# A nanobody interface on a Lactobacillaceae acylphosphatase

The surface covered by the nanobody comprised one face of a helix, the glycine-rich loop leading into it, a second loop containing serine and proline, and a strand near the C-terminus. It belonged to an acylphosphatase from Lactobacillaceae. Nothing was measured at the bench: all structures and outcomes described here were computed.

Target sequence: MITNEIIVHGLVQGVGFRFMTKLVADQLHVFGTVENLANGDVRIVAQADSETMTHFLTKIKASPSPSGHVETMQVRELTDVQPLHSFRVTG

Starting nanobody (VHH): QVKLEESGGGLVQAGRSLRLSCAASEHTLSRYAMGWFRQAPGKERESVAVIEPGGGSTSYADSVKGRFTISRDNAKKTLYLQMNSLKPEDTAVYYCAANNYKTNGPVSWGQGTQVTVSS

Predicted complex (target, then binder):
Amino acid sequence: MITNEIIVHGLVQGVGFRFMTKLVADQLHVFGTVENLANGDVRIVAQADSETMTHFLTKIKASPSPSGHVETMQVRELTDVQPLHSFRVTG
Amino acid sequence: QVKLEESGGGLVQAGRSLRLSCAASEHTLSRYAMGWFRQAPGKERESVAVIEPGGGSTSYADSVKGRFTISRDNAKKTLYLQMNSLKPEDTAVYYCAANNYKTNGPVSWGQGTQVTVSS
């Protein structure tokens, strides 16, 4: 079980990116959150096993929203994170 | 859980228009992120158009921009997809989907409506 923070830069706000991220997360059984940041980026916290995380990151990098475009994606592993049980849109 | 039912699909000649409807069991659709999705045979389901909660910024797949319009009528509890200038590649089963961000339950899906565009 891995927990990552993913900062997504690009055309990612106002394009349905958060909704589509939740759809992908629910389909893959990824837990976590997604929110818009004030600087125009999207922040995702994702918790899943290693294989599932790889699939999730691949889907996010390709942009789950067809109107969106991911320019960069910075991934950082988080430690000491409690197990999560859902995927939520928080902001 | 909101219940969703699509209608308005059918067989139509290329260049013509169709309007899809998605009837919802809830009367406050502005609380939901909603969208239209489609699945052609042998392909994965893809996003066509999404409308955000509230005042509802919209987004569209590149393949449908300028031709399709998503809209929502809270009084009628209905989400619409106006499809103009239809092409054979628009042939698919069309689904509506909804999610209430405040409750964060599973995304709700309709059963789908077939759209077939003949050349």

Residues were numbered sequentially along each chain, without an antibody numbering scheme. A script chose the changes, all of them in the binder, and applied them to the best design so far, here called the working design.

## CDR2 and the face against the helix

The variant G54D+S57G was judged a probable gain in affinity. In CDR2, binder position 54 made no lasting contact before or after, and position 57 only grazed target G14 as either serine or glycine. The differences lay elsewhere: binder E52 came to rest on target G14, and binder S59 formed hydrogen bonds with target S65 and S67. Binder S47 lost target P66, and binder W109 lost target L23. A more flexible CDR2 may have settled better against the target loops, although neither change was tested alone. Both entered the working design.

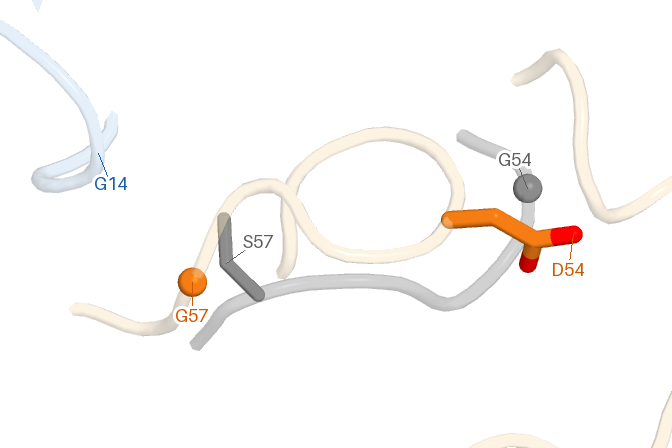
The S57G and G54D changes near target G14, with old side chains in gray, new ones in orange and target residues in blue. Here and below, any dashes link polar atoms that lie close in one sampled model; the description keeps to bonds found in a majority of the models.

When G35K+V107A was evaluated, the binder was predicted to bind far more weakly than the working design. Binder G35 had lain at the edge of target F19, while V107 in CDR3 had packed against target F19, K22 and L23. The variant could not be placed on the target with confidence, so its contacts were unknown. A long, charged lysine beside the aromatic ring and a smaller side chain against the helix were both plausible liabilities. The pair was discarded.

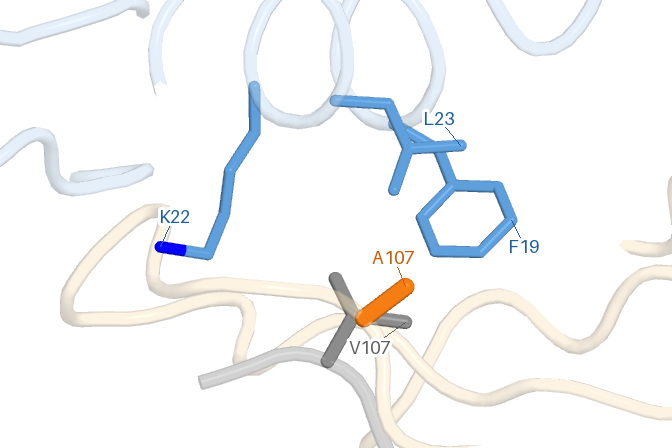
V107A beside target F19, K22 and L23, with the variant laid onto the earlier design's pose.

The predicted affinity conferred by A97L trailed that of the working design. Alanine at this CDR3 position had scarcely reached target F19. Leucine packed against the ring, but the binder's framework residue F37 lost its own contact with it. The larger side chain seemed to displace an existing partner, and alanine was retained.

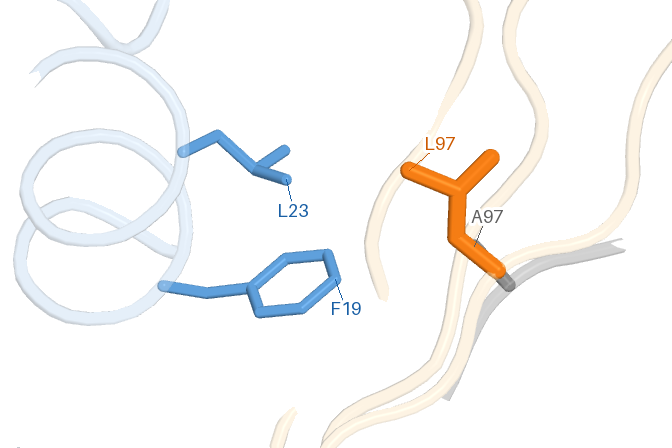
A97L shown with target F19 and L23.

Once V107T was introduced, the modelled interaction weakened. Threonine still touched target F19 and L23 but no longer packed against target K22. Because threonine resembles valine in shape, with a hydroxyl in place of a methyl group, the loss suggested that this part of the helix preferred a nonpolar partner. Valine stayed.

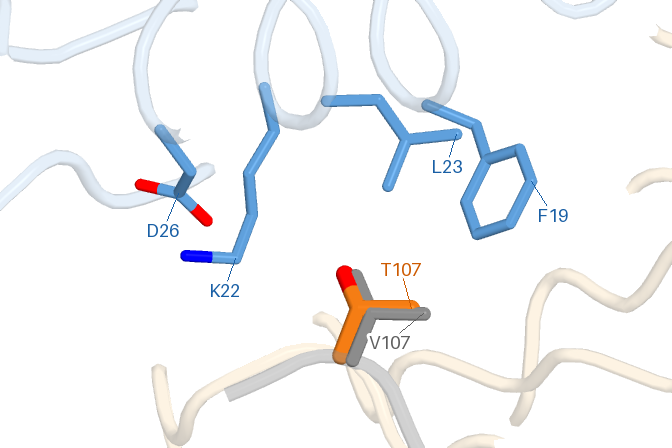
V107T shown with target F19, K22, L23 and D26.

## CDR3 and the flanking loops and strand

For G57H+Y101N, the prediction was a large loss in affinity. Binder Y101 had packed against target R18 and V89 and formed a hydrogen bond with the backbone of target F19. In the variant the pose shifted, leaving N101 against target G14 and H57 against target P66. Binder E52 lost target G14 and G16, and binder S59 lost its hydrogen bond to target S65. Either the missing aromatic ring or the added bulk in CDR2 could have unseated the binder, and neither change was kept.

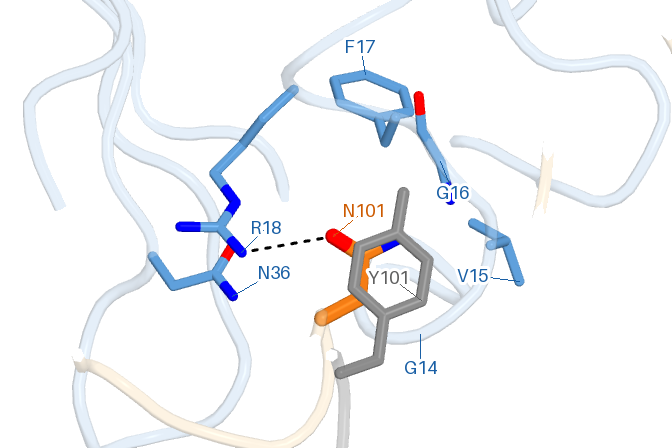
Y101N near target G14, V15, G16, F17 and R18, with the old binder laid onto the new pose.

With V107I, the binder was expected to bind more strongly than the working design. Isoleucine kept valine's contacts with target F19, K22 and L23, and binder W109 regained its packing against target L23. The extra carbon probably filled the space along the helix more completely while preserving a branched, nonpolar shape. I107 was carried forward.

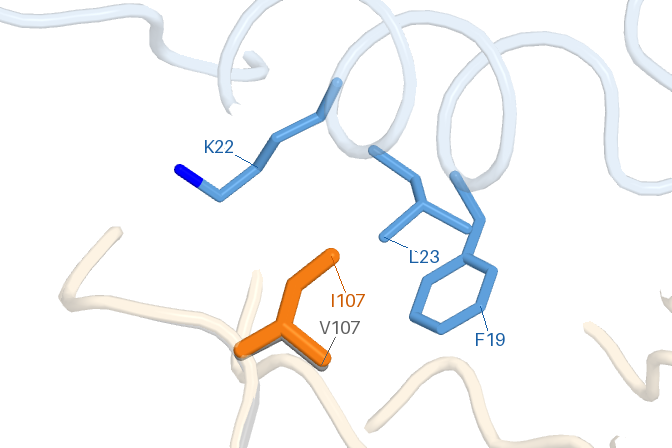
V107I shown with target F19, K22 and L23.

The computed affinity conferred by I107M fell far below that of the working design. Methionine reached target F19 and L23 but, like threonine, lost target K22. Hydrophobicity alone thus appeared insufficient: a flexible, unbranched chain may have fitted less well than one branched close to the backbone. Isoleucine remained.

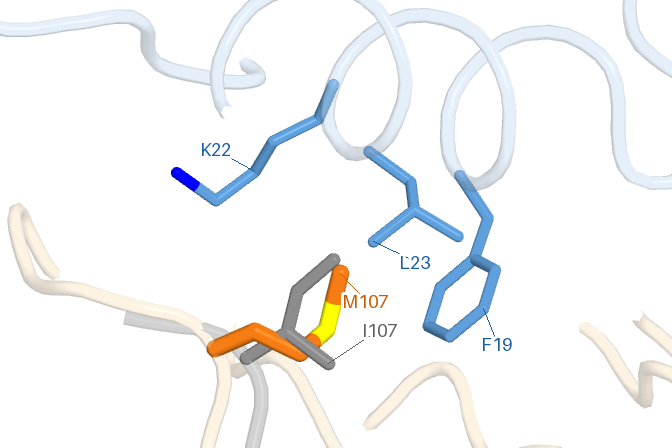
I107M shown with target F19, K22 and L23.

On introduction of G57S+N104T, the predicted interaction weakened sharply. Binder N104 had packed against target R88 and V89 and formed a hydrogen bond with the V89 backbone. Threonine lay against target S86 and R88 without that bond. The restored S57 only brushed target G14, yet binder E52 lost target G16, and binder S59 lost hydrogen bonds to target S65 and the S67 backbone. With both the strand and the loops disturbed, the cost could not be assigned to one change. The pair was set aside.

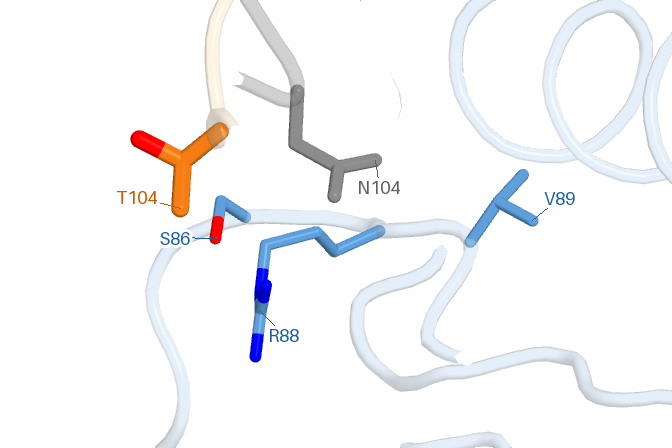
N104T shown with target S86, R88 and V89.

G57I on its own was judged a probable large loss in affinity. Isoleucine packed against target G14, which glycine had only grazed, but binder E52 and S59 lost the same contacts as in the preceding variant. This suggested that a side chain at position 57 kept its neighbours from seating on the target loops, through bulk or through reduced backbone freedom. Glycine was retained.

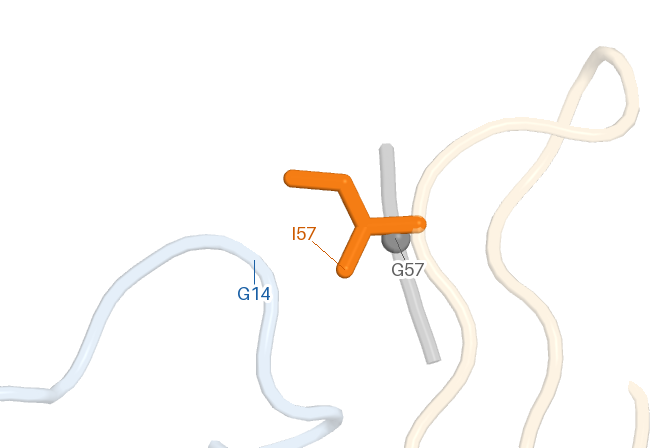
G57I shown with target G14.

## CDR1 and the surroundings of the target phenylalanine

Evaluation of R31Y gave a binder predicted to bind more strongly than the working design. Neither arginine nor tyrosine at this CDR1 position made a persistent contact with the target, so the contacts did not explain the gain. Y31 joined the working design.

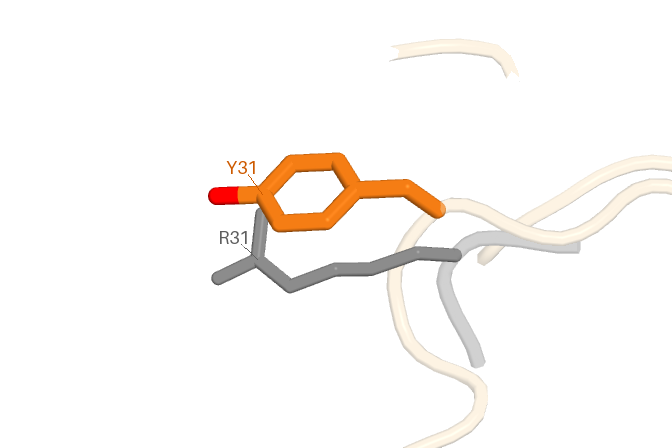
R31Y, with no target residue close enough to be drawn.

The modelled affinity conferred by N99H+Y101F exceeded that of the working design. Binder H99 packed against target F19 and K22, as asparagine had. Binder F101 kept tyrosine's contacts with target R18 and V89, and packed against target F19 where tyrosine had made a hydrogen bond to the backbone. The tyrosine hydroxyl was therefore apparently dispensable in this combination. The new rings may have enclosed target F19 more snugly, but their contributions were not separated. Both were adopted.

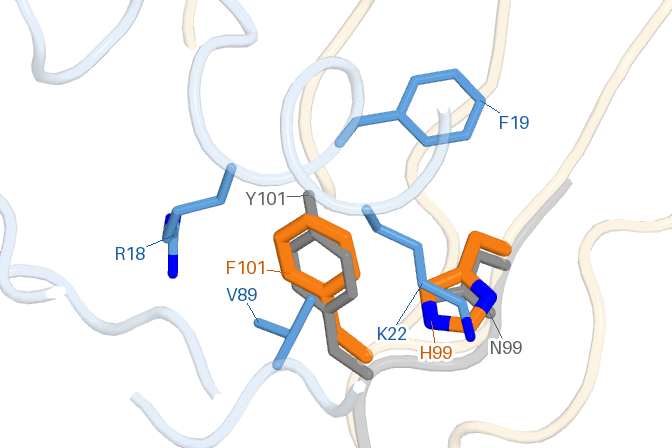
Y101F and N99H shown with target R18, F19, K22 and V89.

Once A33V+G35Q was introduced, the computed interaction became much weaker. Binder A33 had packed against target F19, with G35 just at the margin of the ring. No reliable placement emerged for the variant, as had happened with the earlier pair that enlarged position 35. Crowding around target F19 was a reasonable inference, though there were no new contacts to confirm it. The working design was unchanged.

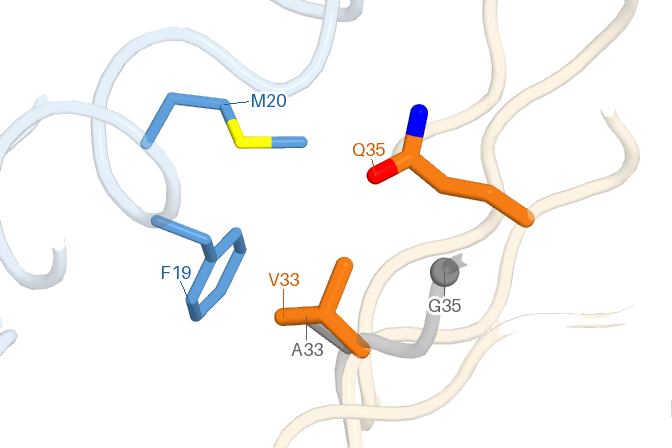
A33V and G35Q shown with target F19 and M20.

The forecast for M34Y+N104W was a large loss in affinity. Binder position 34 remained only marginally in touch with target F19. Tryptophan at 104 spread across target S86, F87 and R88 but lacked asparagine's hydrogen bond to the target V89 backbone. Binder E52 also rearranged, losing its packing on target G14 and its hydrogen bond to the G16 backbone, and bonding instead to the backbone of target R18 and F19. The lost strand bond may have mattered, but position 34 usually points into a nanobody's core, where tyrosine could also have been disruptive. Neither change was retained.

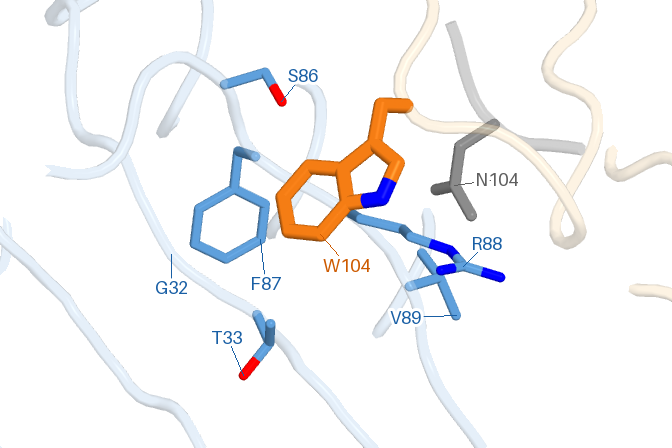
N104W shown with target S86, F87, R88 and V89.

## Backbone contacts at the loops and helix

When G57T was evaluated, the binder was predicted to bind much more weakly than the working design. Threonine packed against target G14, while binder E52 lost target G14 and G16 and binder S59 lost its hydrogen bond to target S65. A small polar side chain had thus behaved much like isoleucine, which pointed to size or backbone shape as the likely constraint. Glycine stayed.

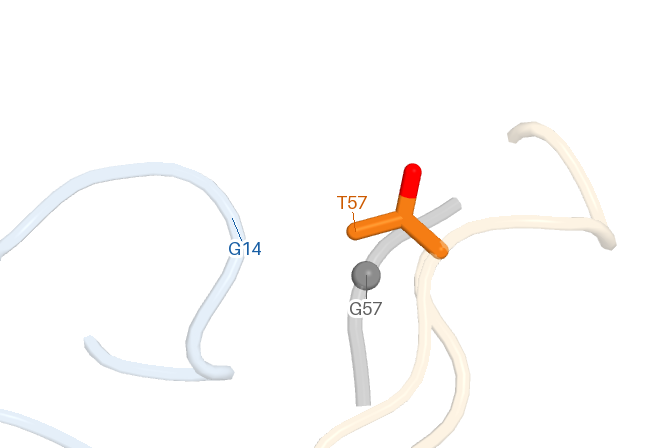
G57T shown with target G14.

The predicted affinity conferred by A33V alone lagged far behind that of the working design. Valine still packed against target F19, but binder F101 lost that ring, binder E52 lost target G16, and the backbone of binder G105 lost its hydrogen bond to target K22. The added methyl groups appeared to prop the interface apart. Valine could therefore have accounted for much of the loss with A33V+G35Q, leaving the effect of glutamine unresolved. Alanine was kept.

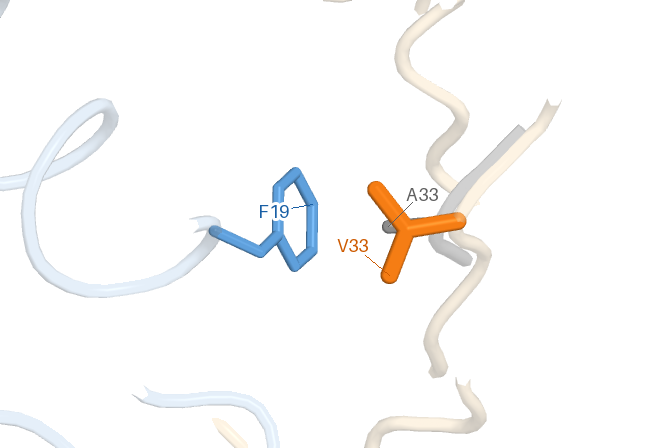
A33V shown with target F19.

With A97G+G105A in place, the modelled interaction weakened greatly. Binder position 97 remained at the fringe of target F19, whereas A105 made no stable contact and lacked glycine's backbone hydrogen bond to target K22. That bond may have required a loop conformation that glycine adopts more easily, although G97 could also have loosened the base of CDR3. Both changes were discarded.

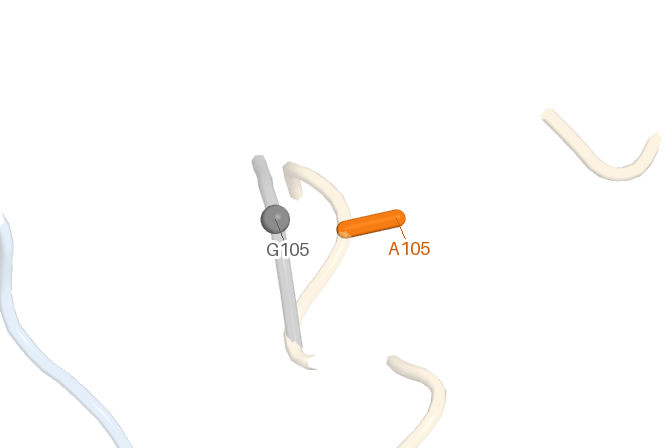
G105A, with no target residue close enough to be drawn.

## The assembled interface

The best design overall carried R31Y+G54D+S57G+N99H+Y101F+V107I. It was predicted to bind far more strongly than the starting nanobody, and its interface was modelled with confidence.

Final sequence: QVKLEESGGGLVQAGRSLRLSCAASEHTLSYYAMGWFRQAPGKERESVAVIEPDGGGTSYADSVKGRFTISRDNAKKTLYLQMNSLKPEDTAVYYCAAHNFKTNGPISWGQGTQVTVSS

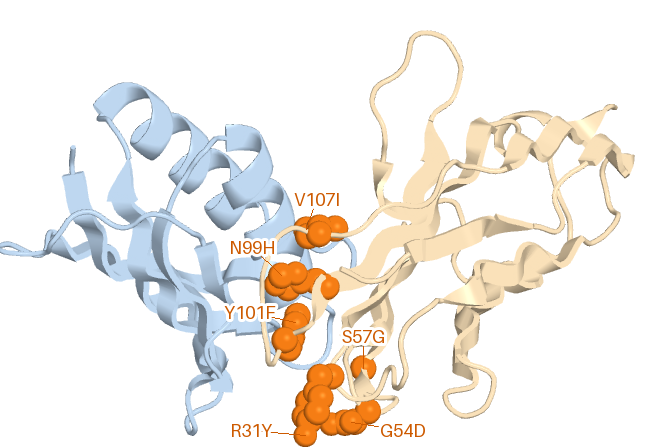
The whole final complex, with the target in pale blue, the binder in pale orange and side chains that differ from the start as orange spheres.

The predictions favored a close, largely nonpolar enclosure of target F19, formed by binder A33, F37, V50, H99, F101 and I107. Binder F37, S47 and V50 covered the adjacent target M20, and F37, I107 and W109 covered target L23. Position 107 did best with a branched hydrophobic side chain that also reached target K22: isoleucine surpassed valine, while threonine and methionine fared worse. The preferred design had histidine at 99 and an aromatic ring at 101, the latter spanning target R18, F19 and V89.

Around this centre, the predictions favored hydrogen bonds, many involving backbone atoms. Binder E52 engaged target G16, binder S59 engaged target V15, S65 and S67, and binder Y60 engaged target S67. In CDR3, N104 held target V89 and G105 held target K22, although those binder positions were only varied alongside others. Y31 was favored for reasons the contacts did not reveal, and D54 was never assessed alone.

The models argued most consistently against added bulk where the binder was small. They favored glycine at 57, alanine at 33 and 97 and, less certainly, glycine at 35 and 105. A larger side chain was best avoided wherever its own contact with the target came at the expense of its neighbours' contacts.